The target is a cupin type-2 domain-containing protein, possibly a single domain of it: MDQNPVERVTLASLDLGDAARFSAVDVRRITIAPSIHPGAHWHDGPVFGVVESGSVHFRVGDQDEVILRSGDTFFEPGNATITRFDATNEGVTFLAWFPHPTGADPELTMGEFPPQDSTTPTAPRAR

The starting binder is a nanobody, numbered sequentially like the target: EVQLVESGGGLVQAGGSLGLSCSASGLTFSDYRMGWYRQAPGKQREFVARIKPNGKTSYADTVKGRFTISRDNAKNTVYLQMNSLKPEDTAVYYCSSSEDLYFFYWGQGTLVTVSS

The predicted pose of the binder on its target:
């Protein structure tokens, strides 16, 4: 019986769509202190990550929430609301890869995607 | 402790101008991304403008060409000059700061009311 000295396990296969173009990647180690809840946010590009230690409540849009722990990978799609990324009482440290076009900075915007349109205020109704 | 204190809010007629400022303490200001968000009655908080340590700026589409964000690192202060104001710009304006993408500090807000 032949033994393969290299073992591989696929943890994710992610479809980024036909228009994805990246020429650079920022890689960051990020620590969120215990019980800190940054709130809903969105990114202008995809974010790939892995939890190194601690744990985090994670939810994209209206999907089911999960708790990510050490060794768990995650994906934050670009232009989609990350509705929860809240550290548990353990805190969380994770690595994150931010692919982007050369010369552009990855951006994080608080709130929901798409941004609410403020140009057409509704006339007052029974408020 | 990080503190952000906004000032300059008030009542202004449509077509008018107003300048906001935000003083920051408890941080190395020149390392921080600074920005402004706003929240109108009955709406979610929304992004308005951001300025990075290198001076690069970003604006929400609804304010481009009318609003200008700037910073004075010597005074630990970020500014938002708002021109050609519309009633839709009525909101509480919040100063924000971040060194990393996932940590934001917030001020208490300053009210801007634009009358028609």
């Amino acid at each position: 019986m032949d033994q393969n000295p290299v073992e591989r396990v696929t943890l994710a296969s992610l479809d980024l769509g036909d228009a994805a173009r990246f020429s650079a990647v920022d890689v960051r180690r990020i620590t969120i202190a215990p019980s800190i809840h940054p709130g809903a946010h969105w990114h202008d590009g995809p974010v790939f990550g892995v939890v190194e230690s601690g744990s985090v409540h994670f939810r994209v849009g209206d999907q089911d929430e999960v708790i990510l722990r050490s060794g768990d990978t995650f994906f934050e799609p670009g232009n989609a609301t990350i509705t929860r990324f809240d550290a548990t009482n353990e805190g969380v440290t994770f690595l994150a890869w931010f692919p982007h076009p050369t010369g552009a900075d990855p951006e994080l915007t608080m709130g929901e995607f798409p941004p609410q349109d403020s140009t057409t205020p509704t006339a007052p109704r029974a408020r | 402790e990080v503190q952000l204190v906004e000032s300059g809010g008030g009542l202004v007629q449509a077509g008018g101008s107003l300048g906001l400022s935000c003083s920051a303490s408890g941080l190395t200001f020149s390392d921080y991304r600074m920005g402004w968000y706003r929240q109108a009655p009955g709406k979610q908080r929304e992004f308005v403008a951001r300025i990075k340590p290198n001076g690069k700026t970003s604006y929400a589409d609804t304010v481009k060409g009318r609003f200008t964000i700037s910073r004075d690192n010597a005074k630990n202060t970020v500014y938002l000059q708002m021109n050609s104001l519309k009633p839709e710009d009525t909101a509480v304006y919040y100063c924000s700061s971040s060194e990393d993408l996932y940590f934001f500090y917030w001020g208490q807000g300053t009210l801007v009311t634009v009358s028609s």

All structures and binding effects here are inferred by computation, not observed in experiments.

## Candidate 1: Y102G

Q: Briefly, what does Y102G in the binder's CDR3 do to binding?

A: It is predicted to impair it. Y102 packs against the target's I30, H41, F85, F94 and L108 and hydrogen-bonds to its H43 and E76. Glycine has no side chain to fill that space, and the model no longer settles on a pose.

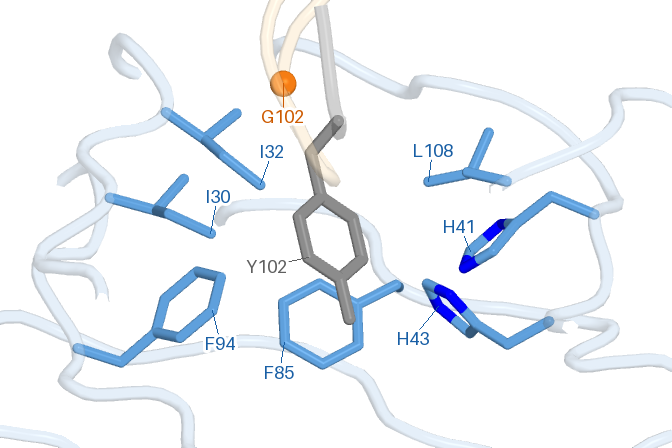
Y102G beside the target's I30, H43, F94 and L108, with the old side chain in gray, the new residue in orange and target residues in blue. Here and below, any dashes link polar atoms that lie close in one sampled model; only those that persist from model to model count as bonds in the text.

## Candidate 2: R33T

Q: What does R33T in CDR1 do to the interaction?

A: Nothing notable; the predicted interaction holds. R33 forms a salt bridge with the target's E107 but also sits near its positively charged R28. Threonine makes no lasting contact, so the lost attraction and relieved repulsion may cancel. The binder keeps R33.

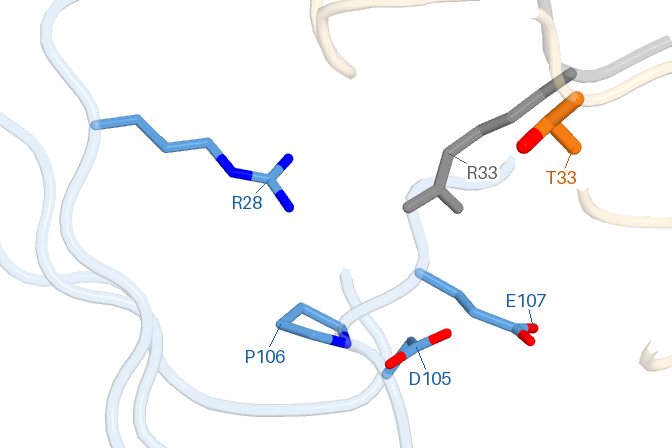
R33T with the target's R28, D105, P106 and E107.

## Candidate 3: R50K

Q: Is R50K in CDR2 likely to improve, impair or maintain binding?

A: It is predicted to impair it severely. R50 pairs with the target's E107 and hydrogen-bonds to the backbone of its L108. Lysine keeps the charge, yet yields no reliable pose. Arginine's broad guanidinium group may be needed to reach both partners.

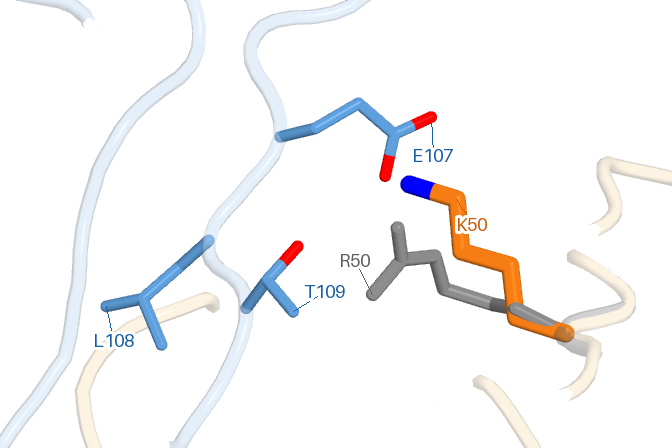
R50K laid onto the earlier pose, near the target's E107, L108 and T109.

## Candidate 4: Y102I and F103Y

Q: Would a variant with Y102I and F103Y bind less well than the best design so far?

A: Yes, less well, by prediction. Isoleucine lacks Y102's ring and hydroxyl, while F103Y adds a polar group to a ring that lies against the target's T31, I32 and I36. The pose becomes uncertain, and either substitution could be responsible.

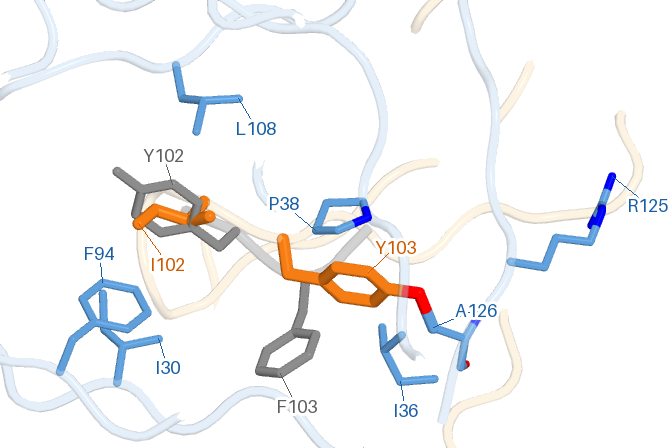
Y102I and F103Y with the target's I30, I36, P38, F94 and L108.

## Candidate 5: R50M

Q: Does R50M improve or worsen binding?

A: It greatly worsens predicted binding. Methionine is long and flexible, but can supply neither the salt bridge to the target's E107 nor the hydrogen bond to its L108 backbone. No dependable pose emerges.

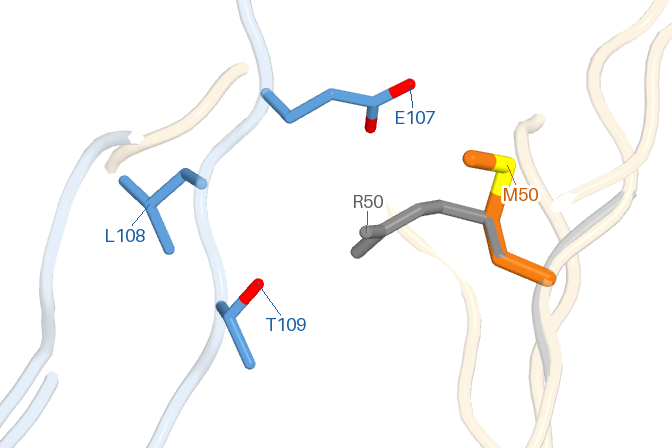
R50M overlaid on the earlier pose, with the target's E107, L108 and T109.

## Candidate 6: R50H

Q: In short, how does R50H affect binding?

A: It sharply impairs computed binding, again leaving the pose unresolved. Histidine can donate a hydrogen bond, but is shorter and mostly neutral. Taken with lysine and methionine, this suggests that the target's E107 and L108 call for arginine's charge, reach and shape together.

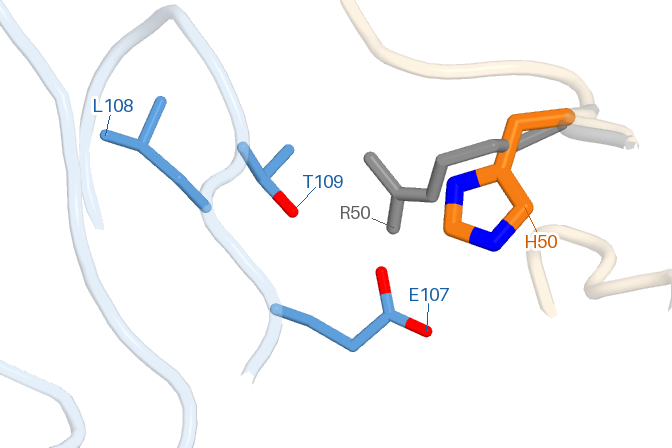
R50H placed on the earlier pose, beside the target's E107, L108 and T109.

## Candidate 7: Y102D and F104L

Q: What do Y102D and F104L together do to the interaction?

A: They loosen it greatly in the model, which finds no convincing pose. Aspartate brings a negative charge to Y102's largely hydrophobic site, near the target's E76. Leucine replaces a ring resting on the target's L108 and M110. Both changes could hurt, and their effects cannot be separated.

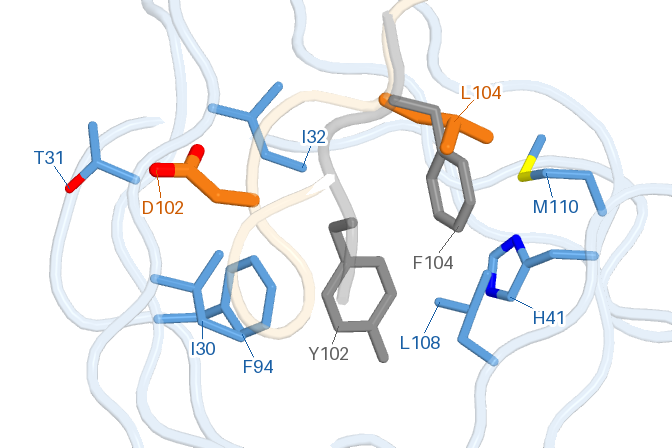
Y102D and F104L laid onto the earlier pose, with the target's I30, F94, L108 and M110.

## Candidate 8: L101V

Q: Should we expect L101V in CDR3 to improve, impair or maintain binding?

A: It is expected to impair it. L101 packs against the target's F98 and L108, whereas valine holds no consistent contact. It is probably too short to reach them.

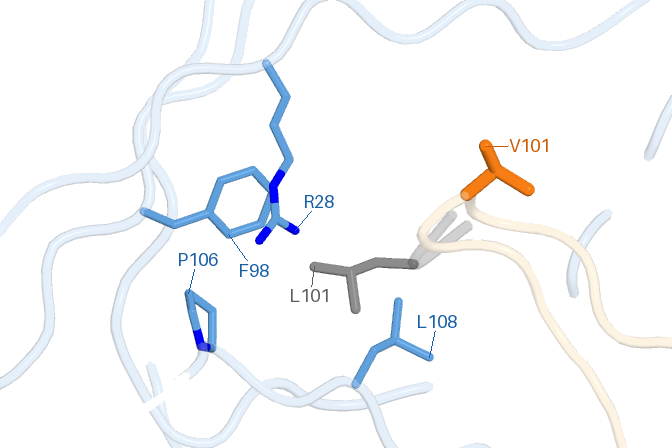
L101V with the target's R28, F98, P106 and L108.

## Candidate 9: K56V

Q: Would the CDR2 variant K56V bind less well than the best design so far?

A: No, about as well, the model says. K56 only grazes the target's G103, so little is lost when valine makes no lasting contact. The binder's R33 gains a hydrogen bond to the target's P106 backbone, without evident benefit. The starting design remains the best so far.

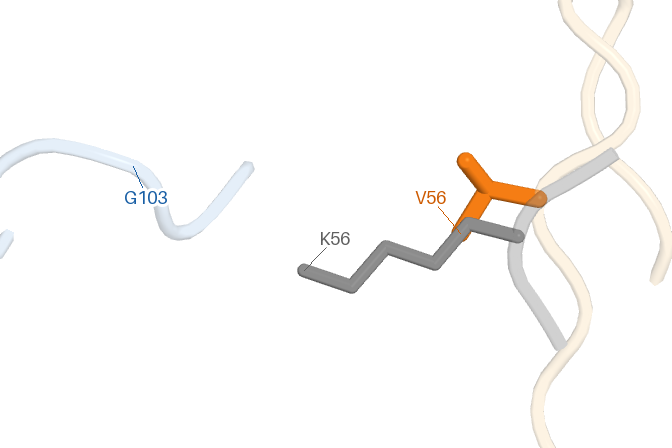
K56V near the target's G103.

## Candidate 10: L101N and F104P

Q: Do L101N and F104P together improve or worsen binding?

A: They improve predicted binding, and both are carried forward. Like leucine, N101 packs against the target's F98, but it also meets P106 and E107 and hydrogen-bonds to the L108 backbone. P104 keeps the contact with the target's M110, gives up L108 and may stiffen CDR3.

The pose shifts too. The binder's D100 gains a salt bridge with the target's R28, and F103 reaches the target's P38. R33 is no longer close to R28 and bonds to the target's P106 backbone, while Y102 loses its packing on the target's H41 and its hydrogen bond to H43. Neither substitution can be credited alone.

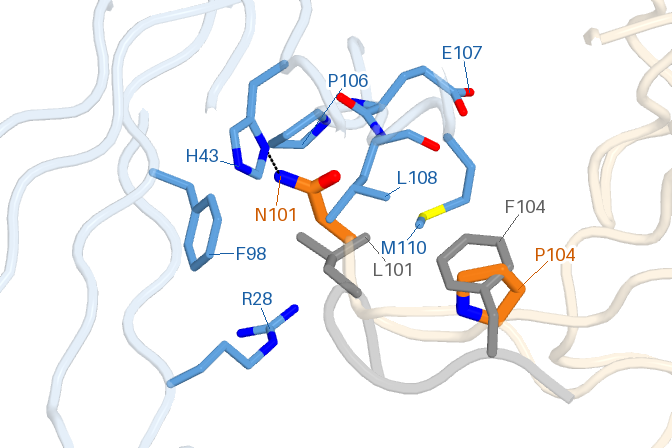
L101N and F104P with the target's F98, P106, E107, L108 and M110.

## Candidate 11: R33G

Q: Briefly, what is the effect of R33G on binding?

A: It heavily impairs predicted binding. R33 now forms salt bridges with the target's D105 and E107, besides its bond to P106. Glycine makes none of these contacts, the pose moves, and the binder's D100 loses its salt bridge to the target's R28. Since threonine was tolerated earlier, glycine's backbone flexibility may be part of the cost.

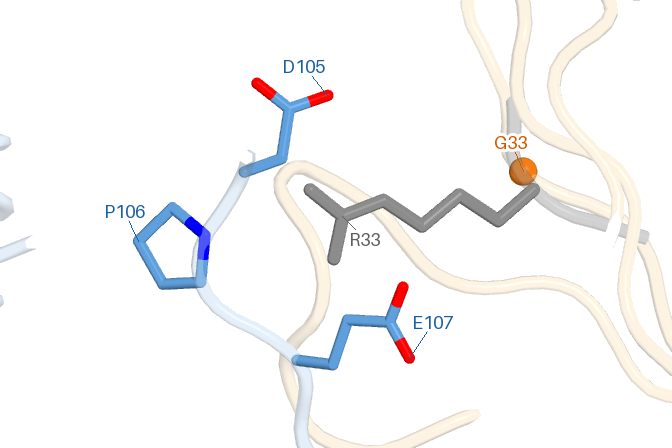
R33G beside the target's D105, P106 and E107.

## Candidate 12: P104L

Q: What does P104L do to the interaction?

A: It loosens the modelled interaction a great deal. Leucine still touches the target's M110, but the pose shifts. The binder's F103 loses its packing against the target's H41 and L108, and K52 its packing against E107. In this design, proline probably helps by shaping the loop and positioning its neighbor.

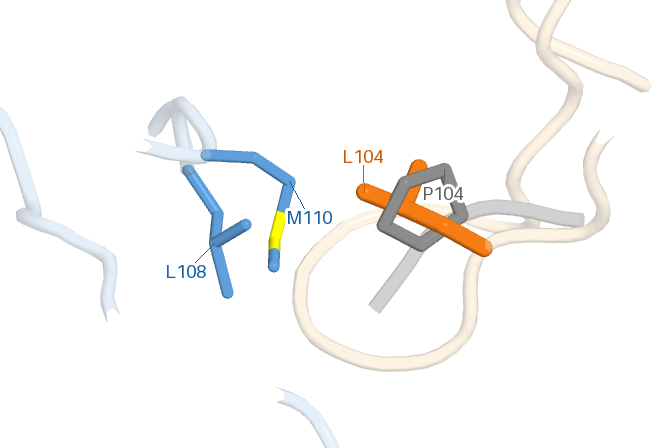
P104L with the target's L108 and M110.

## Candidate 13: D100Y

Q: Is D100Y in CDR3 likely to improve, impair or maintain binding?

A: It likely maintains it, according to the prediction. D100 forms a salt bridge with the target's R28. In a shifted pose, tyrosine instead hydrogen-bonds to the target's D26 and packs against D26, R28, F98 and P106. The broader contact may simply offset the lost charge pair, and D100 stays.

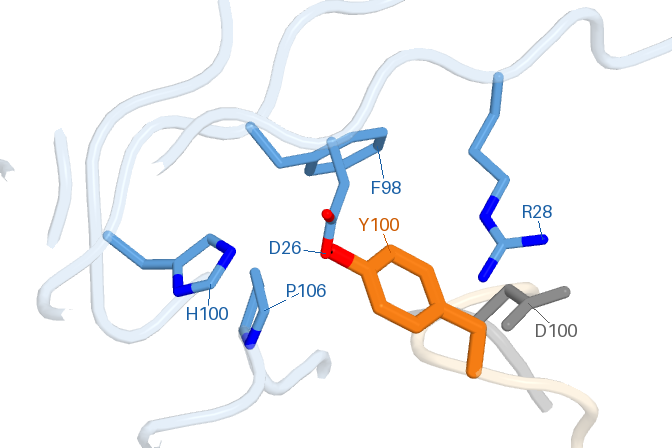
D100Y among the target's D26, R28, F98 and P106.

## Candidate 14: E99P

Q: Would the CDR3 variant E99P bind less well than the best design so far?

A: No, it is predicted to bind better, and it is kept. Neither residue has a steady contact with the target, so the effect seems indirect, perhaps from proline restraining the loop. The binder's N101 gains a hydrogen bond to the target's R28 and K52 packs against its D105, while D100 loses its salt bridge to R28.

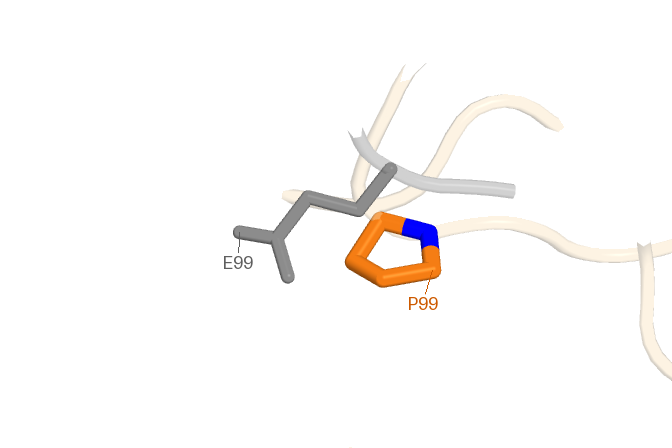
E99P, with no target residue close enough to be drawn.

## Candidate 15: R33T

Q: With N101, P104 and P99 in place, does R33T improve or worsen binding?

A: It improves predicted binding and is kept. Threonine gives up R33's salt bridges to the target's D105 and E107 and its bond to P106, adding no steady contact. The binder's D100 trades packing against the target's R28 for a hydrogen bond from its own backbone, and R50 and K52 lose some packing.

These contacts do not explain the gain. R33's charge may be redundant, since R50 and K52 still pair with E107, and threonine may support the backbone where glycine could not. That R33T was neutral earlier shows how much context matters.

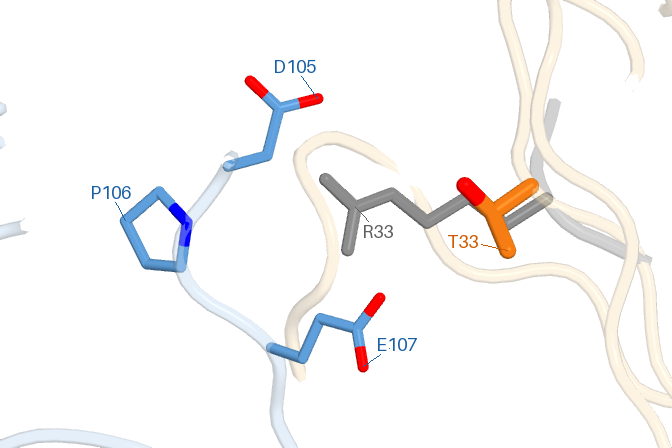
R33T with the target's D105, P106 and E107.

## What this target wants

The best design overall carries R33T, E99P, L101N and F104P. It has a confidently modelled interface and is predicted to bind far better than the start: EVQLVESGGGLVQAGGSLGLSCSASGLTFSDYTMGWYRQAPGKQREFVARIKPNGKTSYADTVKGRFTISRDNAKNTVYLQMNSLKPEDTAVYYCSSSPDNYFPYWGQGTLVTVSS

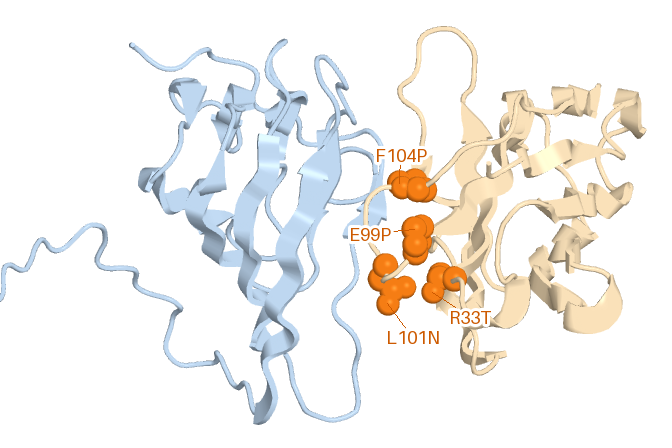
The final complex, with the target in pale blue, the binder in pale orange and side chains that differ from the start as orange spheres.

The predictions favor a binder that grips the target's stretch from P106 to E112. Arginine at binder position 50 pairs with the target's E107 and hydrogen-bonds to its T109 and L108 backbone, with K52 adding another salt bridge to E107. The framework helps: Y37 and W106 lie against the target's M110, F47 against T109 and Q44 against E112.

In CDR3, the models favor aromatic side chains on the target's hydrophobic surface, with Y102 against its I30, F98 and L108, and F103 against its P38, H41, L108 and M110. Around them, they favor prolines at 99 and 104 and, alongside P104, an asparagine at 101, which finally bonds to the target's P106 backbone. Threonine suits position 33 once this loop is in place, while 56 and 100 tolerate the substitutions tried.

The predictions argue against replacing R50, even with lysine, and against glycine at 33 or 102, valine at 101 and leucine at 104. Extra contacts or salt bridges alone do not guarantee better predicted binding.